# An Antibody on a Glutamate- and Proline-Rich Site: A Case Study in Interface Design

## The target and the starting antibody

The target was a glycosyl hydrolase family 65 protein from Paenibacillus, possibly a single domain of it. The binder was an antibody Fv, one heavy-chain and one light-chain variable domain. The structures and the changes in binding described here were all computed by a model that scores predicted interfaces; none was measured.

Target sequence: MAAVLGFAGVNVDGATVRINPSLPQHWQAVELPIVLRGETFRLRISRDEVTVSAAAANSSPVLFTVQDREEEACPPGGVLRLALTTALI

Starting antibody: VH: EVKLVESGGGLVKPGGSLKLSCAASGFTISIKTMSWVRQTPEKRLEWVVSIFIDGSTSYLDSVKGRFTVSRDNARNILYLQMTSLRSEDTAMYFCARTEDKINGLHNAMDVWGAGTSVTVSS VL: DVLMTQTPLSLPVSLGDQASISCRSSQTFPPRIGRSLLDWFLQKPGQSPKLLIYKASNRFSGVPDRFSGSGSGTDFTLKISRVEAEDLGVYYCFQTMTFPQTFGGGTKLEIK

Residues are numbered sequentially along each chain, not by an antibody numbering scheme. The site combined strands and loops of the target. It held three consecutive glutamates (Glu70, Glu71, Glu72), nonpolar ground around Pro61, Leu63, Ala73, Pro75 and Pro76, and a strand running from Gly77 to Ala83 that included Arg81. At each step, edits were made to the best design so far, called the parent sequence.

## Light-chain CDR1 and heavy-chain CDR2

The first step combined light-chain R32Y + S36H + L37I, all in CDR1. Arg32 had formed a salt bridge with target Glu71, Ser36 had only grazed Ala73, and Leu37 had lain against Pro61 and Pro75. Here R32Y + S36H + L37I was predicted to lower binding greatly, and the parent sequence stayed as it was. The model found no reliable placement for the variant, so its contacts could not explain the loss or divide it among the three edits.

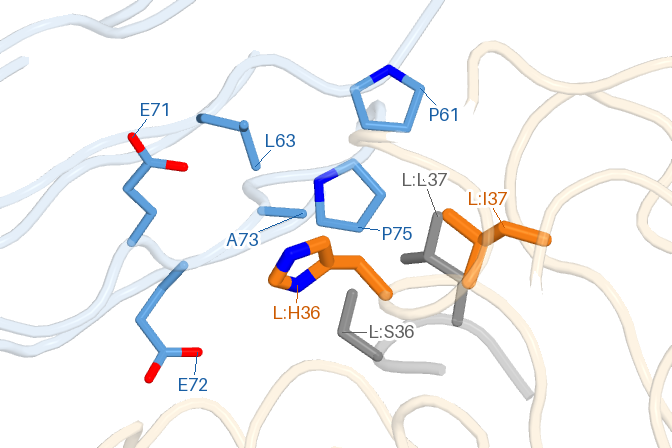
Light-chain L37I and S36H near target Pro61, Leu63, Glu71, Glu72, Ala73 and Pro75, with old side chains gray, new ones orange and target residues blue. Here and below, any dashes link polar atoms that lie close in one sampled model; a bond that most other predictions lack is treated as absent in the text.

The next step joined heavy-chain I53V + K101G to light-chain R32S. Ile53 had touched Val79 lightly, Lys101 had done the same at Arg81, and Arg32 had held its salt bridge with Glu71. The predicted outcome of I53V + K101G + R32S was a complex about as stable as before, and the edits were not kept. Val53 and Ser32 made no lasting contact, and light-chain Ile33 drew away from Pro61. Gly101, however, formed backbone-to-backbone hydrogen bonds with Val79 and Arg81, and heavy-chain Asp100 gained a salt bridge with Arg81. These gains may have offset the lost charge pair at Glu71.

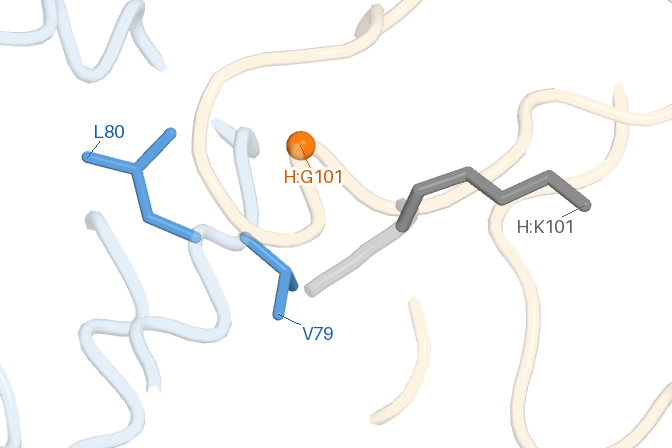
Heavy-chain K101G near target Val79 and Leu80, with the old binder laid onto the new pose.

Heavy-chain S56Y + light-chain I33L followed. Ser56 had brushed Ala56 of the target, while Ile33 had sat against Pro61, Leu63 and Ala73. In the S56Y + I33L variant, the predicted bond with the target was far weaker than in the parent sequence, which was retained. Again no trustworthy pose emerged. Tyrosine is much bulkier than serine and may have fitted poorly, but the leucine could equally have been at fault.

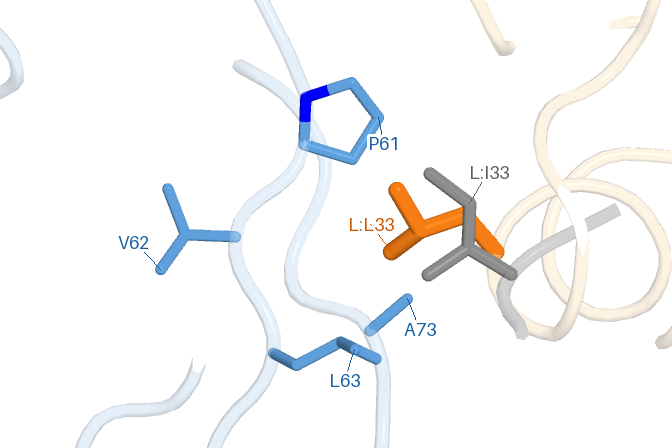
Light-chain I33L near target Pro61, Val62, Leu63 and Ala73.

The fourth step was heavy-chain F52S + light-chain R32Q. Phe52 had covered Ala56 and Gly77, and Arg32 still paired with Glu71. For the F52S + R32Q variant, the predicted strength of binding held roughly level, and the parent sequence was unchanged. The antibody shifted on the target. Ser52 now met Ala55 and Ala56 and hydrogen-bonded to the backbone of Ala56, Gln32 hydrogen-bonded to Glu71, and heavy-chain Thr33 bonded to the backbone of Gly77. In exchange, heavy-chain Asn103 lost its bond to Ala83, and light-chain Met97 and Phe99 left Pro61 and Pro76. New polar contacts had perhaps paid for lost nonpolar ones.

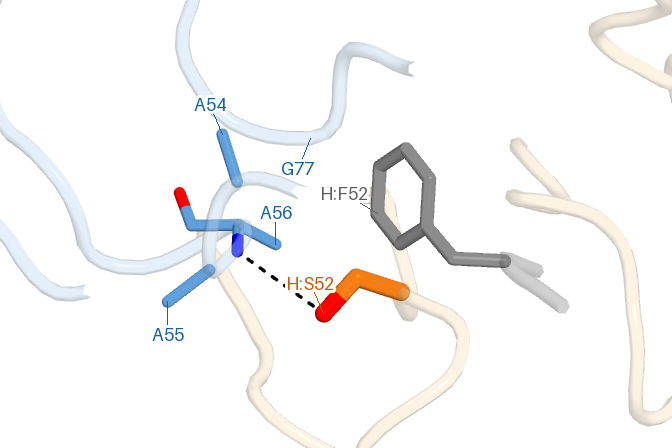
Heavy-chain F52S near target Ala54, Ala55, Ala56 and Gly77.

## Light-chain CDR1 and heavy-chain CDR3

Next came heavy-chain G104S + light-chain S36K. Gly104 had shared a backbone-to-backbone hydrogen bond with Arg81, and Ser36 had made only slight contact with Ala73. Here G104S + S36K was predicted to raise binding greatly, and the pair entered the parent sequence. Lys36 formed a salt bridge with Glu70, hydrogen-bonded to the backbone of Glu71, and lay along Leu63, Glu72 and Ala73. Ser104 had no steady contact, while heavy-chain Ile102 reached Leu82. A positive charge plausibly suited the run of glutamates, although the two edits had arrived together.

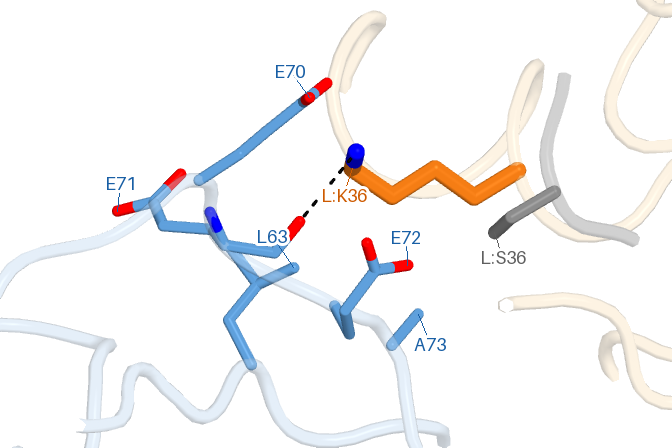
Light-chain S36K near target Leu63, Glu70, Glu71, Glu72 and Ala73.

Heavy-chain L105S + light-chain L37F came next. Leu105 had rested on Glu72, and Leu37 on Pro61, Ala73 and Pro75. The outcome of L105S + L37F was a complex predicted to be much less stable, so neither edit was kept. No dependable pose was obtained. Phenylalanine may have been too large for leucine's place, but the loss of Leu105 could not be ruled out as the cause.

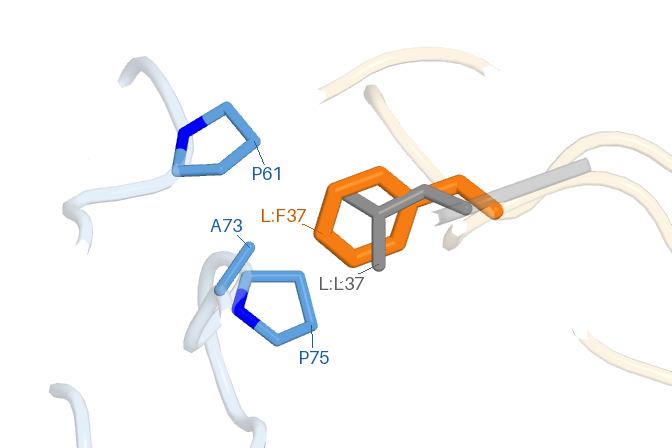
Light-chain L37F near target Pro61, Ala73 and Pro75.

The following step was heavy-chain N107Y + light-chain L37I. The side chain of Asn107 had hydrogen-bonded to the backbone of Val79, and Leu37 had kept its three nonpolar neighbors. In the N107Y + L37I variant, the predicted bond with the target was far weaker than in the parent sequence, which stood. The placement was once more unreliable. Tyrosine's greater bulk at position 107 may have contributed, though L37I had also been present in the poor first step.

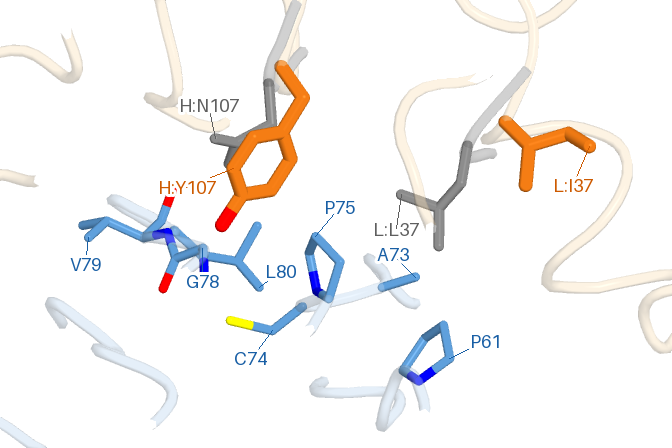
Heavy-chain N107Y and light-chain L37I near target Pro61, Ala73, Cys74, Pro75, Gly78, Val79 and Leu80.

## The two CDR3 loops

Heavy-chain D100Y + H106Y changed two CDR3 residues. Asp100 had lain against Val79, and His106 had no steady contact with the target. For the D100Y + H106Y variant, the predicted strength of binding grew, and both edits were carried forward. Tyr100 covered Gly78 as well as Val79. Tyr106 still touched nothing, and Ile102 let go of Leu82. The aromatic ring probably offered Val79 a better nonpolar surface than a charged aspartate, but Tyr106 was never separated from it.

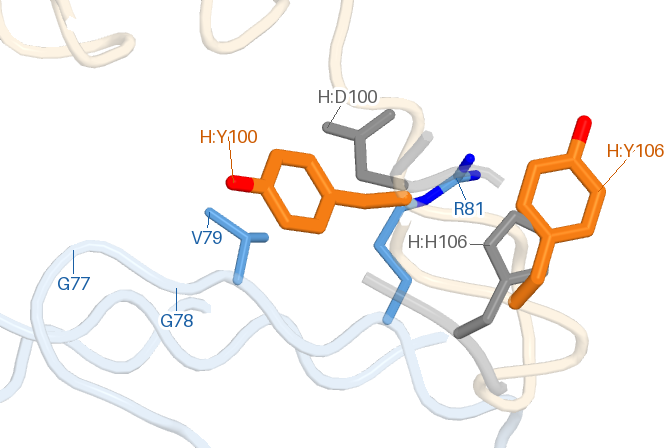
Heavy-chain D100Y and H106Y near target Gly77, Gly78, Val79 and Arg81.

In the next step, heavy-chain Y100I was paired with light-chain F99G. Tyr100 had covered Gly78 and Val79, and Phe99 had sat on Pro76. Here Y100I + F99G was predicted to lower binding greatly, and the parent sequence remained. Ile100 kept Val79 and met Arg81 but lost Gly78, while Gly99 no longer touched the target. With no side chain, glycine could not cover Pro76, which may explain part of the loss.

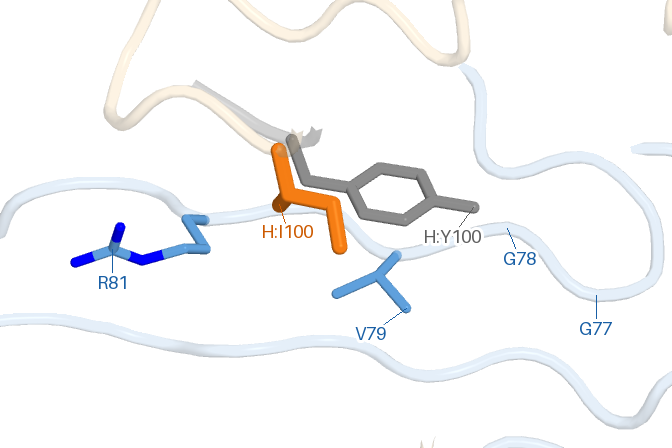
Heavy-chain Y100I near target Gly77, Gly78, Val79 and Arg81.

Light-chain R32A + F99Q followed. Arg32 had by then combined its salt bridge to Glu71 with a hydrogen bond to Thr16 and contact with Leu63; Phe99 had rested on Pro76. The outcome of R32A + F99Q was a predicted loss of stability, and the parent sequence was kept. Ala32 retained only Leu63, while Gln99 still met Pro76. The lost charge pair was a likely contributor, although replacing Arg32 had twice cost nothing overall in the earlier parent sequence.

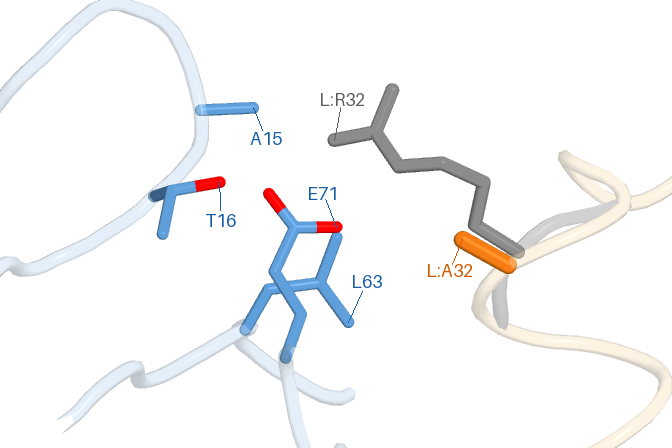
Light-chain R32A near target Ala15, Thr16, Leu63 and Glu71.

## Heavy-chain loops along the target strand

Heavy-chain M34D + L105P + A108G altered three residues that had no steady contact in the current parent sequence. In this variant, the bond with the target was predicted to be about as strong as before, and the edits were not adopted. Pro105 settled against Glu72, Asn107 gained Pro75, and Tyr100 exchanged Gly78 for Arg81. Asp34 and Gly108 touched nothing. Why the added contacts brought no gain was not apparent.

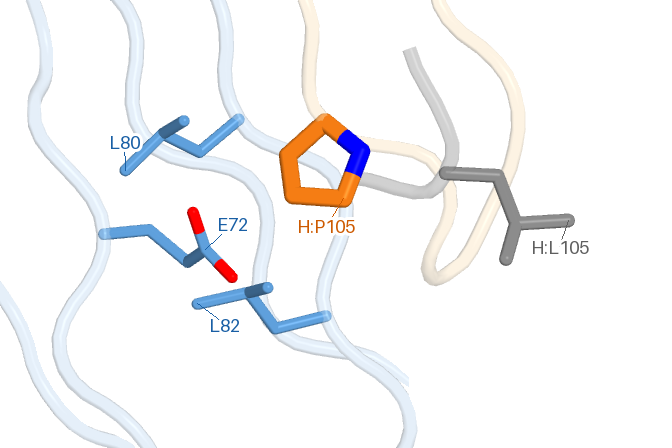
Heavy-chain L105P near target Glu72, Leu80 and Leu82, with the old binder laid onto the new pose.

Heavy-chain F52Q + T57W + Y100R came next. Phe52 had covered Ala56 and Gly77, Thr57 had skimmed Ala56, and Tyr100 had lain on Gly78 and Val79. For the F52Q + T57W + Y100R variant, the predicted strength of binding shrank greatly, and the parent sequence persisted. Gln52 hydrogen-bonded to the backbone of Gly77, and Trp57 found no steady partner. Arg100 bonded to the backbone of Val79 through its side chain and to Arg81 through its own backbone, and light-chain Phe99 lost Pro76. Placing one arginine beside another may have been unfavorable despite the new hydrogen bonds.

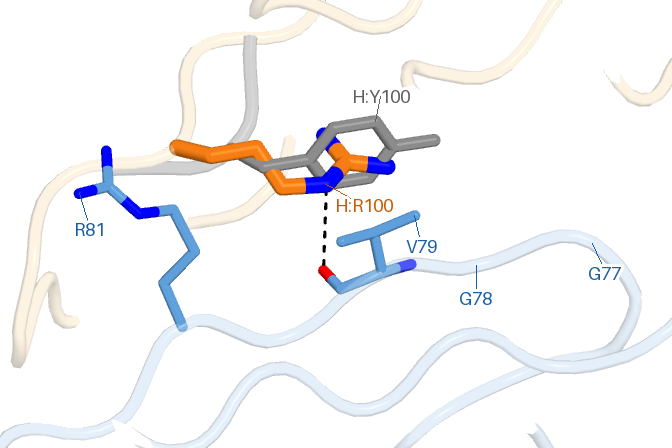
Heavy-chain Y100R near target Gly77, Gly78, Val79 and Arg81.

Another three-part step was heavy-chain F52L + Y100M + I102D. Phe52 and Tyr100 had their previous contacts, and Ile102 had touched Glu49, Arg81 and Ala83. Here F52L + Y100M + I102D was predicted to lower binding, and none of it was kept. Leu52 preserved both contacts of Phe52, Met100 kept only Val79, and light-chain Phe99 gained Ala56. Asp102 now stood near Glu49, where like charges would be expected to repel.

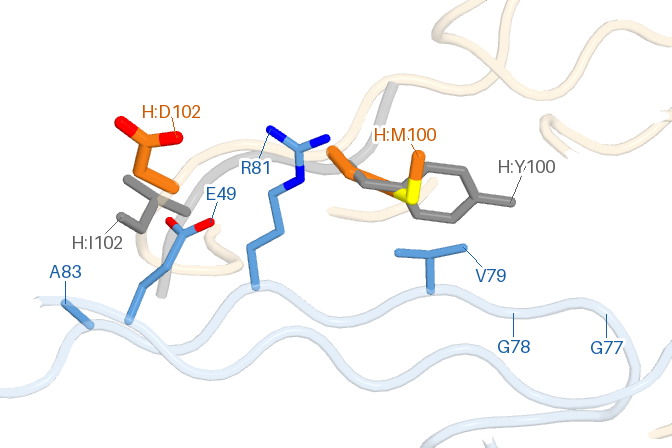
Heavy-chain I102D and Y100M near target Glu49, Gly77, Gly78, Val79, Arg81 and Ala83.

## Light-chain nonpolar contacts and heavy-chain CDR3

Light-chain I33T + F99I changed two nonpolar positions. Ile33 had contacted Pro61 and Leu63, and Phe99 had contacted Pro76. The outcome of I33T + F99I was a complex predicted to be less stable, and the parent sequence was retained. Thr33 kept Leu63 and gained Ala73 but lost Pro61, while Ile99 stayed on Pro76. Threonine's greater polarity may have suited this nonpolar ground less well.

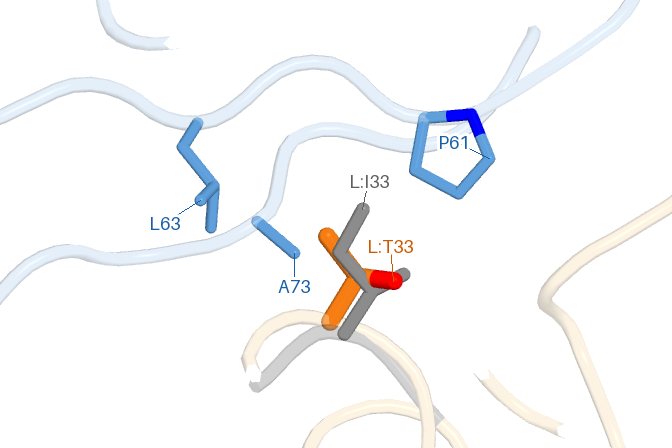
Light-chain I33T near target Pro61, Leu63 and Ala73.

The next step was heavy-chain K101R + N103S. Lys101 had touched Arg81 only faintly. Asn103 had shared a backbone-to-backbone hydrogen bond with Arg81, and its side chain had bonded to the backbone of Ala83. In the K101R + N103S variant, the predicted bond with the target was weaker than in the parent sequence, which was unchanged. Neither new residue held a steady contact, and Tyr100 moved from Gly78 to Arg81. Serine's shorter side chain may have been unable to replace asparagine's bond.

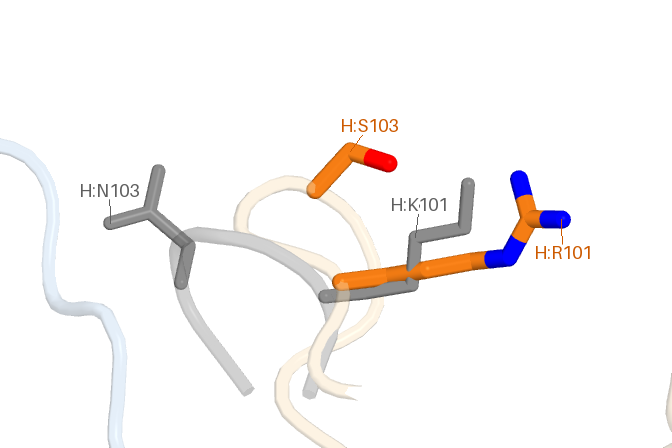
Heavy-chain N103S and K101R, with the old binder laid onto the new pose and no target residue close enough to be drawn.

Heavy-chain M34T + S104G then returned position 104 to its original glycine. Met34 had touched nothing, and Ser104 had lain against Glu72. For the M34T + S104G variant, the predicted strength of binding persisted, and the parent sequence kept its serine. Thr34 made no contact, and Gly104 only skimmed Glu72 and Arg81. This hinted that Lys36, rather than Ser104, had supplied most of the gain when the two arrived together, although the surrounding sequence had since changed.

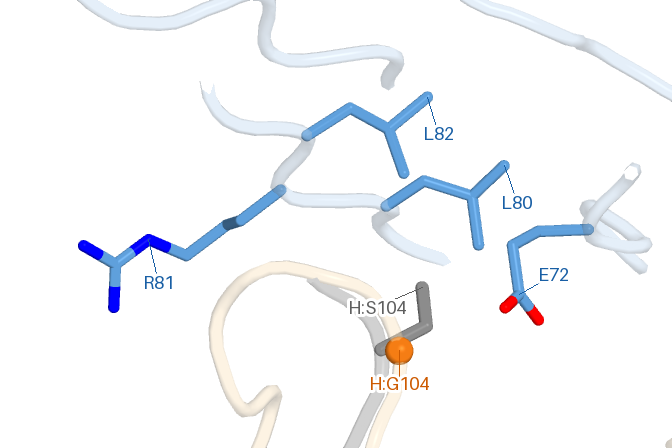
Heavy-chain S104G near target Glu72, Leu80, Arg81 and Leu82.

## The CDR1 loops and the tip of heavy-chain CDR3

Heavy-chain I29N + I102P was combined with light-chain G34Q. Ile102 had met Glu49, Arg81 and Ala83; Ile29 and Gly34 had no steady contact. Here I29N + I102P + G34Q was predicted to raise binding, and all three edits joined the parent sequence. Pro102 kept only Arg81, and Asn29 and Gln34 touched nothing. Elsewhere, heavy-chain Ile53 gained Val79, heavy-chain Asn107 gained Pro75 and light-chain Phe29 gained Pro61, while Tyr100 gave up Gly78. These contacts, largely with nonpolar residues, may have helped, but no single edit could be credited.

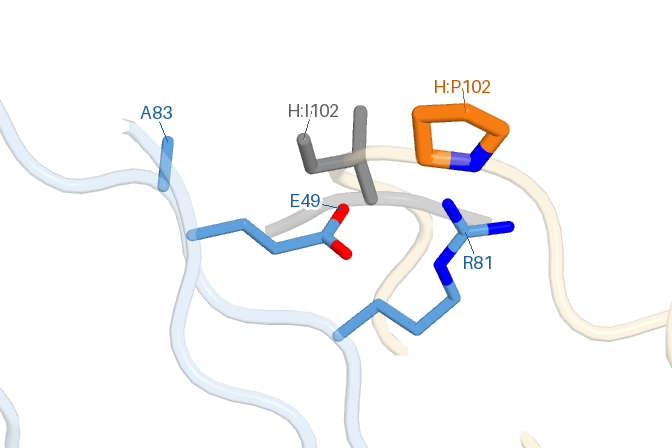
Heavy-chain I102P near target Glu49, Arg81 and Ala83.

Heavy-chain K101R + light-chain L37I followed. Lys101 had made faint contact with Arg81, and Leu37 had rested on Pro61, Ala73 and Pro75. The outcome of K101R + L37I was a complex predicted to be much less stable, and the parent sequence stood. Arg101 touched Arg81 as faintly as lysine had, but Ile37 lost all three neighbors. Tyr100 also lost its backbone hydrogen bond to Arg81, and Phe29 left Pro61. New contacts by Ile33, Lys36 and Met97 did not make up the difference. Isoleucine's different shape seemed a poor substitute for leucine here.

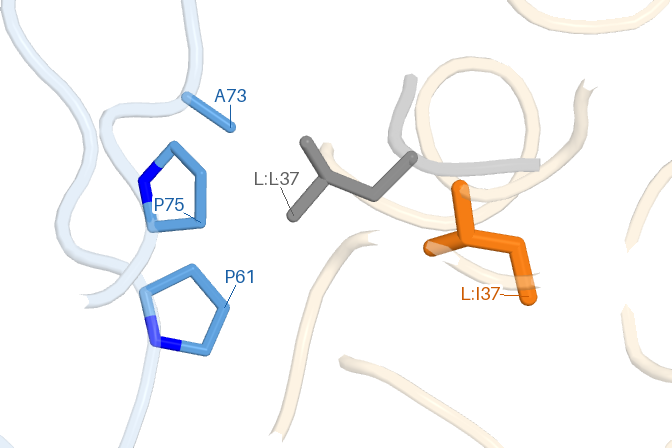
Light-chain L37I near target Pro61, Ala73 and Pro75.

## The finished antibody

The best design was the parent sequence that had entered this last step. It carried heavy-chain I29N + D100Y + I102P + G104S + H106Y and light-chain G34Q + S36K, and was predicted to bind far more strongly than the starting antibody.

Final antibody: VH: EVKLVESGGGLVKPGGSLKLSCAASGFTNSIKTMSWVRQTPEKRLEWVVSIFIDGSTSYLDSVKGRFTVSRDNARNILYLQMTSLRSEDTAMYFCARTEYKPNSLYNAMDVWGAGTSVTVSS VL: DVLMTQTPLSLPVSLGDQASISCRSSQTFPPRIQRKLLDWFLQKPGQSPKLLIYKASNRFSGVPDRFSGSGSGTDFTLKISRVEAEDLGVYYCFQTMTFPQTFGGGTKLEIK

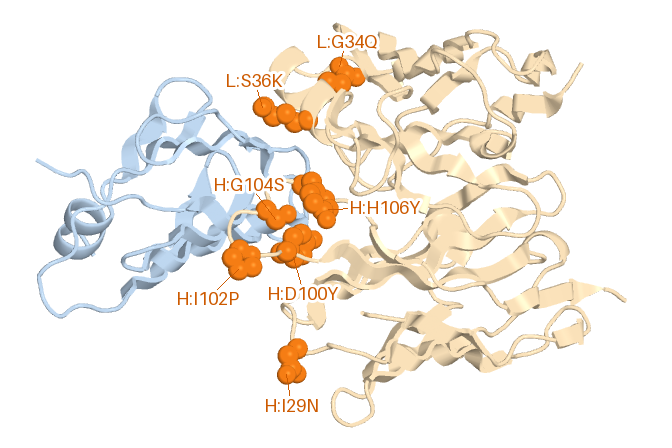
The whole final complex, with the target pale blue, the binder pale orange and the side chains that differ from the start shown as orange spheres.

## What this target wants from a binder

The predictions favor a light-chain CDR1 that brings positive charge to the glutamates. Lys36 paired with Glu70 and Arg32 with Glu71, while Lys55 in CDR2 paired with Glu72 from the start. The case for Lys36 is the stronger one. Arg32 was replaceable early on, and its later loss coincided with another edit.

Beside those charges, the predictions favor nonpolar side chains against the prolines, Leu63 and Ala73. Leucine at light-chain position 37 is the clearest preference: every variant with isoleucine there fell sharply, as did the one with phenylalanine, though always alongside other edits. Ile33 and Phe99 are best left alone on the same cautious terms.

Along the target strand, the predictions favor tyrosine at heavy-chain position 100, over Val79. Isoleucine, arginine and methionine all accompanied losses. Asn103 and Asn107, whose side chains can bond to the target's backbone, also appear worth keeping. At position 102, proline came with a gain and aspartate, near Glu49, with a loss. Position 104 accepted glycine or serine. Phe52 gave way to serine without cost in the early parent sequence, but its later replacements came with losses.

What the predictions advise against is negative charge near Glu49, a second arginine crowding Arg81, and reshaping the leucine at light-chain position 37. Because most edits were made in company, these remain preferences to be tested one at a time, and at the bench.